Fitting a nanobody to a Sphingomonas DUF6894 protein

A surface that mixes oily side chains with acidic ones poses a chemical problem: a binder must cover the first kind without leaving the second cut off from both water and polar partners. The DUF6894 domain-containing protein from Sphingomonas offers such a site, formed by a helix, nearby strands and aspartate-bearing loops. The structures here are models, and every verdict on binding is a prediction drawn from them, not a measurement.

Target sequence, possibly one domain of the protein: MSIFYFNLSDHTVDPDDEGTELQSVAEARAQAIMFAGNYLGDNPDLLDEGATFKVQVTDADRKPLFSVVITIDEAGPI

Starting nanobody: QVQLVESGGGLVQAGGSLRLSCAASGRTSVIKAMGWFRQAPGKERESVAAISFLHGGTHYADSVKGRFTISRDNSKNTVYLQMNSLKPEDTAVYYCAATELLYSRFEEDYDYWGQGTQVTVSS

Backbone model:
């Protein structure tokens, strides 16, 4: 079991102060993907105005491991 | 083991307000999100509002947007549902629920449930 931090940066930096105890990085990756999918599915306007939705995952020492990044890449003008 | 206790239900006239509370006790550190669900007589239970403990992100059912507000008090392990501009259609048993997932509005992802509190809105 290790502590992982899940930091959101959709509007402002909003650090995870509590952390989550999980058994592996693979489990932390699954949690980050499920959170991003479920939360954006319920809040699609978080990507309005060209915003980027990002979940950064760190280990217990706050060392970055990976990020889930979701954005809308607009086609050129019509 | 997590126990959830709802309070604040009752009878209120249409256009009125109520505030529901849900206090969590036991192993509350495993809780990562909480939500409110409701069940009207003869209907299936539906999601009303959810809040992620990750950074306070929220979601509301379309039928309550702009009228209901979910909030959390970290120091008391308590979530609230402020219900304004109540309508007879809001009459239901309201349940507090908690999950170990970082966020979900889906009932099947919630493992801890309260006993429910009745809200009745008279016309």

Numbering runs sequentially along each chain, without an antibody scheme. Substitutions are always in the nanobody, and each variant is built on the running best and compared with it.

The first variant is L101→W in CDR3, where leucine only grazes target Q31. It outperforms the starting design in silico and becomes the running best. The tryptophan lies against A30, Q31 and M34 on the target helix, suggesting that its broad ring covers surface beyond leucine's reach. The binder's H55 also gains contacts, including a hydrogen bond to the backbone of target F6.

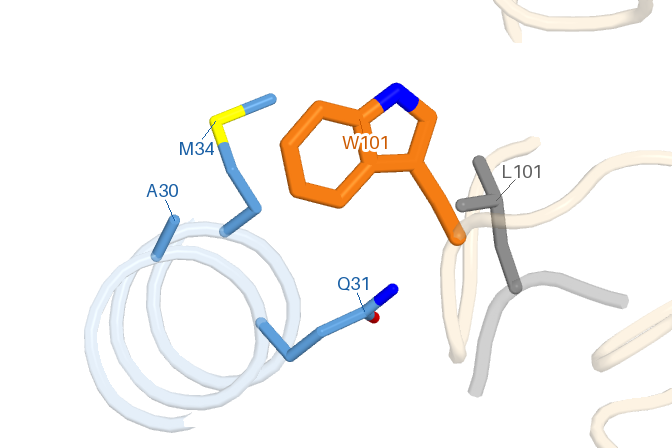
L101→W beside target A30, Q31 and M34, with the old side chain gray, the new one orange and target residues blue. Dashes in these pictures mark polar contacts in a single prediction; the text follows the consensus of the predictions, so the two can differ.

I31→V shortens a CDR1 residue that has no lasting contact with the target. The variant is level with the running best in silico and is not kept. Valine also stays clear of the target, which probably explains the tie, although H55 picks up a hydrogen bond to the backbone of target D14.

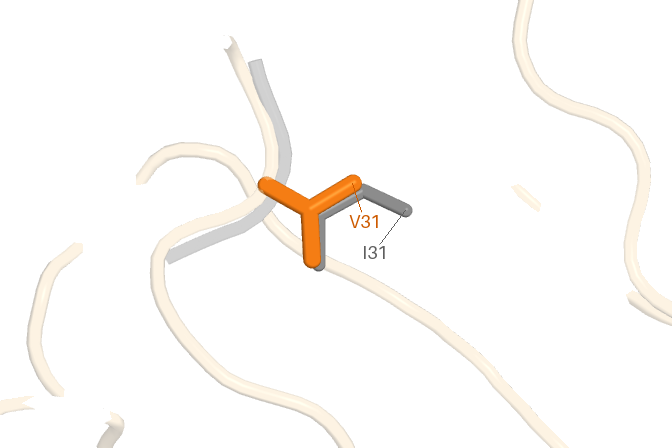
I31→V, with no target residue near enough to draw.

Next come L54→R in CDR2 with Y103→I and F106→M in CDR3. L54 rests on target F6, D16 and F35; Y103 lies along target F35, N38, Y39 and D42, hydrogen bonding to the last; F106 touches target N38. This combination underperforms badly in silico, and no reliable binding mode emerges. Placing a charge beside aromatic rings and removing the tyrosine are both plausible causes.

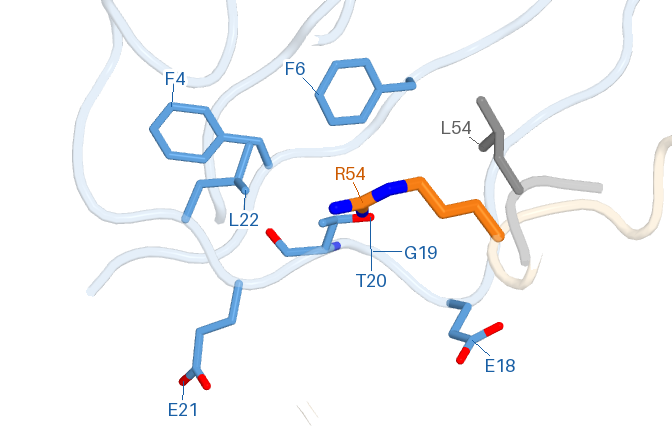
L54→R laid onto the earlier pose, near target F6, E18 and T20.

Another variant joins T58→S, L102→I and S104→I. T58 brushes target Y39 and N43, and S104 brushes target N38. L102 sits against target F6, Q31 and F35, with its backbone hydrogen bonded to Q31. In silico the variant underperforms by a wide margin, and its placement is uncertain. Isoleucine branches close to the backbone and may crowd CDR3, but no substitution is isolated.

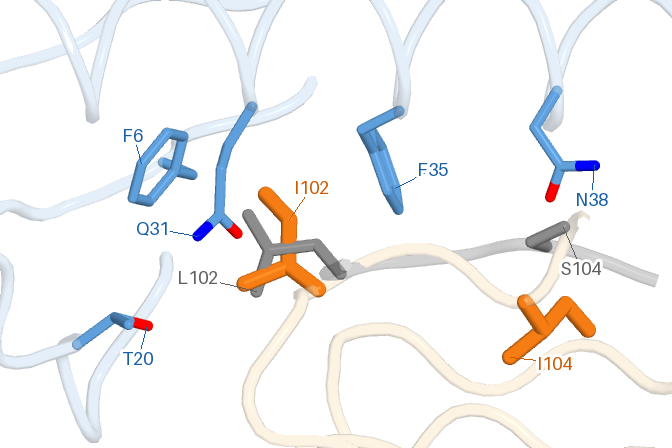
L102→I and S104→I near target F6, Q31, F35 and N38.

L102→P changes that same leucine alone. It underperforms severely in silico, with no trustworthy pose. Proline has less reach, restricts the backbone and lacks an amide hydrogen, so it could disturb both the packing and the bond to target Q31.

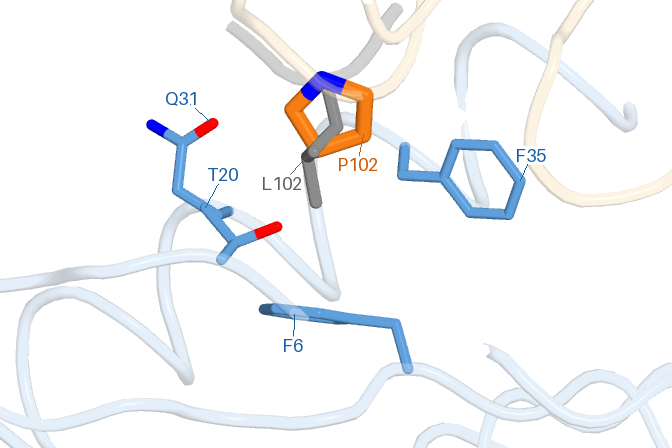
L102→P beside target F6, T20, Q31 and F35.

L54→K, G57→W and L102→N replace both leucines that touch target F6 and F35, plus a CDR2 glycine that skims target Y39. The result greatly underperforms in silico and cannot be placed with confidence. Polar groups probably suit those phenylalanines poorly, though the bulky tryptophan could also be responsible.

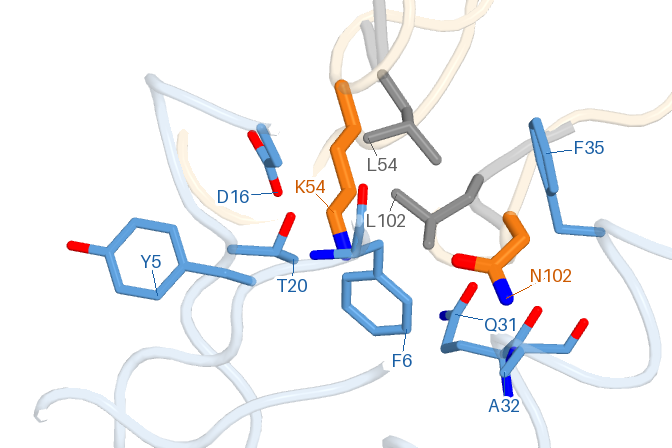
L102→N and L54→K laid onto the earlier pose, near target F6, D16, Q31 and F35.

K32→R, Y103→F and F106→M alter a CDR1 lysine resting on target T20, the tyrosine bonded to target D42, and the ring touching target N38. Together they underperform in silico. R32 still meets T20, while M106 only grazes target M34. F103 holds target F35 and N38, gaining a backbone hydrogen bond to N38, but loses Y39 and D42. The missing hydroxyl may matter, yet other contacts shift too: H59 gains a hydrogen bond to target D42, and framework R72 loses its salt bridge to target E18.

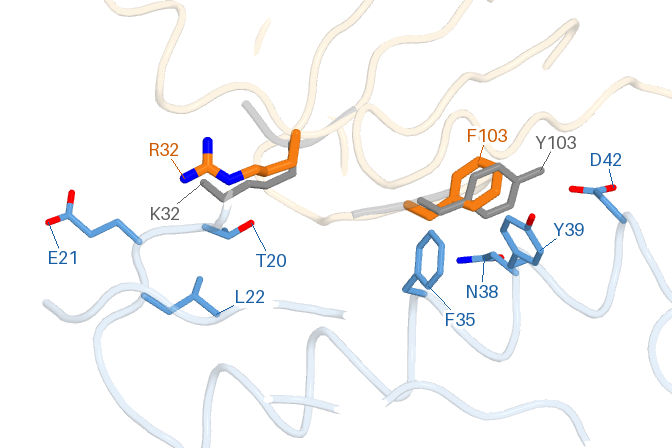
Y103→F and K32→R with target T20, F35, N38, Y39 and D42.

H59→Y, L102→W and S104→L enlarge a CDR2 histidine lying against target D42, the leucine on target F6 and F35, and the serine near target N38. The variant heavily underperforms in silico, without a dependable pose. The combined bulk may exceed the available room.

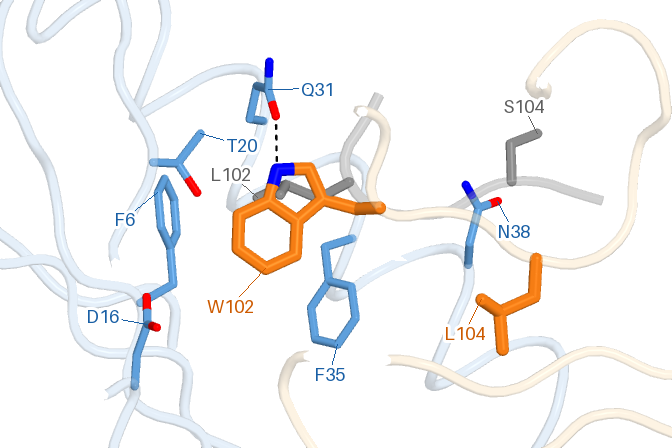
L102→W and S104→L near target F6, Q31, F35 and N38.

S52→T adds a methyl group to a CDR2 serine at the fringe of target F35. It roughly matches the running best in silico and is set aside. Threonine does settle against F35, but the added contact seems too small to matter.

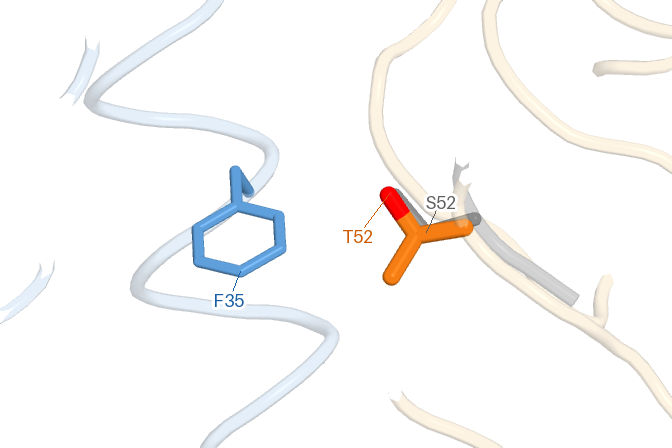
S52→T beside target F35.

Y103→P replaces only the tyrosine that spans target F35, N38, Y39 and D42. In silico it underperforms drastically, leaving no credible pose. The aromatic ring and hydroxyl are gone, and proline may also bend the loop.

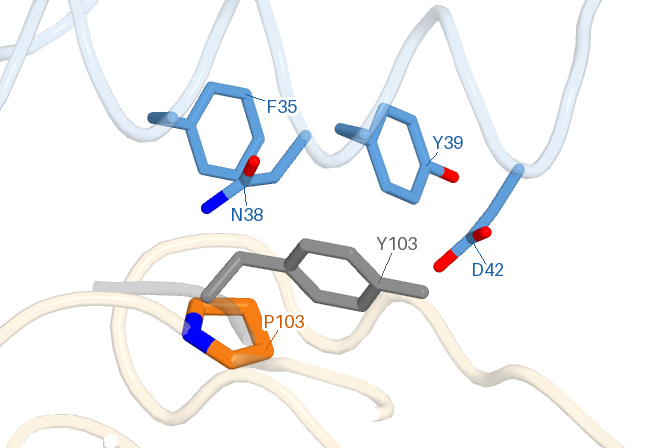
Y103→P laid onto the earlier pose, facing target F35, N38, Y39 and D42.

Y103→N puts a small amide in the same place on the target helix. This variant also greatly underperforms in silico, and its binding mode is unresolved. Asparagine can hydrogen bond and is less restrictive than proline, so the two results point to the tyrosine's reach and flat surface as important.

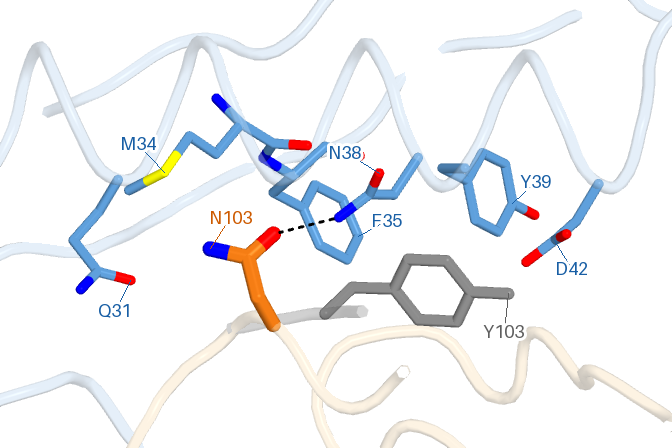
Y103→N near target F35, N38, Y39 and D42.

S52→A, L54→G and Y103→T shrink three residues that all border target F35. The trio underperforms sharply in silico, with no convincing placement. Stripping so much cover from F35 is a likely explanation, though the individual effects are unknown.

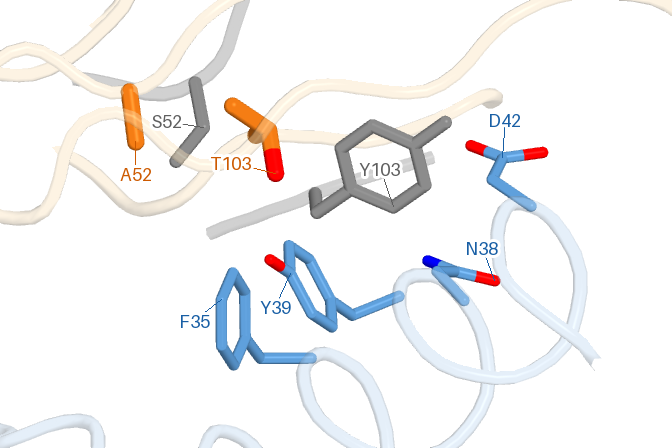
Y103→T and S52→A with target F35, N38, Y39 and D42.

L54→I and H55→F come with W101→L, which restores the original leucine. L54 touches target F6, D16 and F35, and W101 covers target A30, Q31 and M34. H55 lies along target L8 and D14 through D16, hydrogen bonding to D14 and the F6 backbone. The variant underperforms in silico. I54 retains only D16, L101 merely brushes M34, and F55 trades the hydrogen bonds for packing on target F6, N7, L8 and F35. Losing the tryptophan probably contributes, given the first variant, but the CDR2 substitutions may as well.

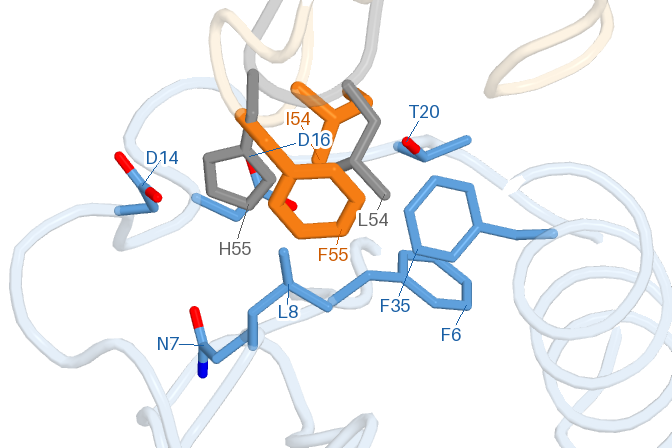
H55→F and L54→I among target F6, L8, D14, D16 and F35.

L54→Y tests the leucine on target F6, D16 and F35 by itself. Tyrosine underperforms leucine in silico. Like isoleucine, it keeps D16 but leaves both phenylalanines, and H55 slips off target P15. This position seems to depend on leucine's shape, beyond simple hydrophobicity.

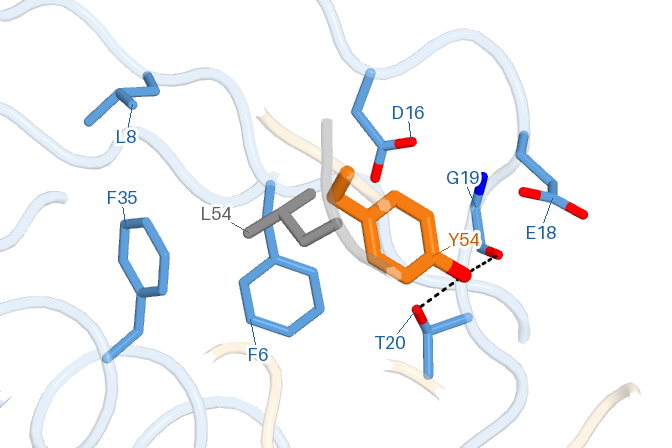
L54→Y near target F6, D16 and F35.

I31→V, G57→I and L102→F combine the noncontacting CDR1 position, the glycine skimming target Y39, and the leucine on target F6, Q31 and F35. This variant outperforms the running best by a large margin in silico and replaces it. I57 lies against target F35 and Y39. F102 preserves the leucine's contacts and backbone hydrogen bond while extending to target T20, and V31 remains out of contact. Y103 gains a backbone hydrogen bond to target N38, whereas L54, R72 and F106 let go of target D16, E18 and N38, respectively.

Since I31→V alone made little difference, fuller packing around the target's aromatic residues probably explains the gain, but the credit cannot be divided between I57 and F102. Tryptophan at either position appeared in much poorer variants, alongside other substitutions, so size alone is no guide.

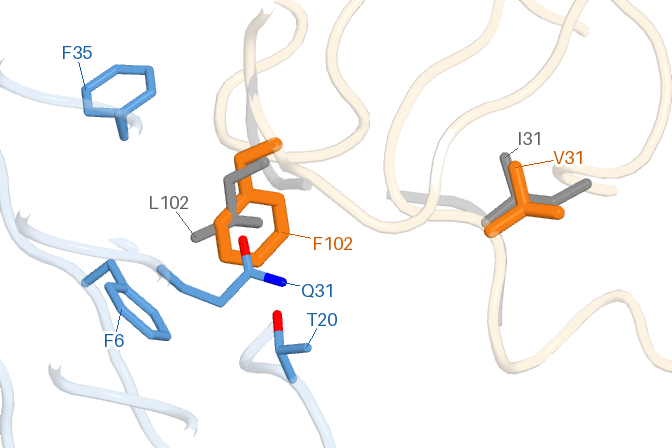
L102→F and I31→V, shown with target F6, T20, Q31 and F35.

On this new background, L54→P, Y103→A and R105→K alter the leucine on target F6 and F35, the tyrosine along the target helix, and a CDR3 arginine salt bridged to target D42. The variant underperforms steeply in silico, and no reliable pose is found. Lysine keeps the charge, so lost packing at 54 and 103 is the likelier cause, in line with earlier single substitutions there.

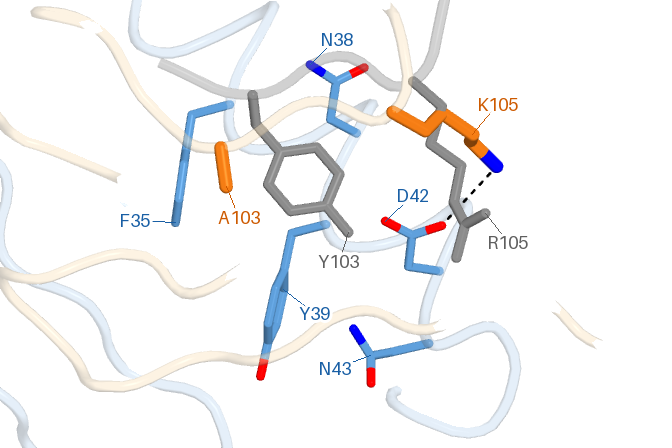
Y103→A and R105→K near target F35, N38, Y39, D42 and N43.

The overall best carries I31→V, G57→I, L101→W and L102→F. It far outperforms the starting nanobody in silico, although its predicted interface is only moderately confident.

Final sequence: QVQLVESGGGLVQAGGSLRLSCAASGRTSVVKAMGWFRQAPGKERESVAAISFLHGITHYADSVKGRFTISRDNSKNTVYLQMNSLKPEDTAVYYCAATEWFYSRFEEDYDYWGQGTQVTVSS

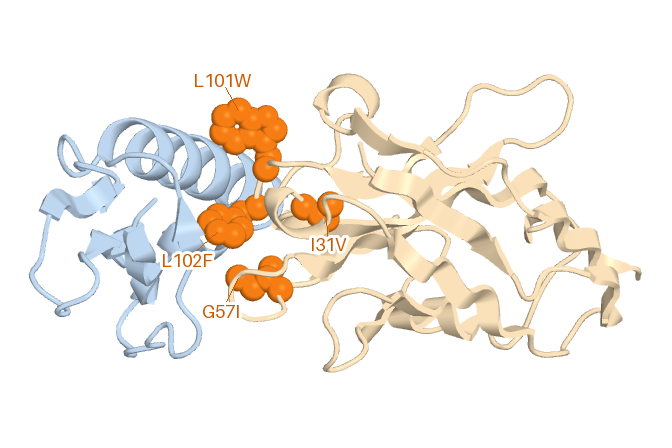
The final complex, with the target pale blue, the nanobody pale orange and side chains that differ from the start as orange spheres.

For this target, the predictions favor well-fitted nonpolar cover over its F6, F35 and Y39, supplied by the binder's L54, I57, F102 and Y103. They also favor a broad ring at binder position 101, against target A30, Q31 and M34. Position 103 does best with tyrosine, whose ring follows the helix while its hydroxyl can reach target D42.

Polar partners complete the modelled interface, though none is tested alone. R105 pairs with target D42, framework K76 pairs with target E18, H55 bonds to the target F6 backbone, and the CDR3 backbone bonds to target Q31 and N38. Small changes at binder positions 31 and 52 make little predicted difference. The predictions argue against proline at 102 or 103, a small side chain at 103 and tyrosine at 54. Less directly, they discourage charged residues at 54 and a polar one at 102, where the binder faces the target's phenylalanines.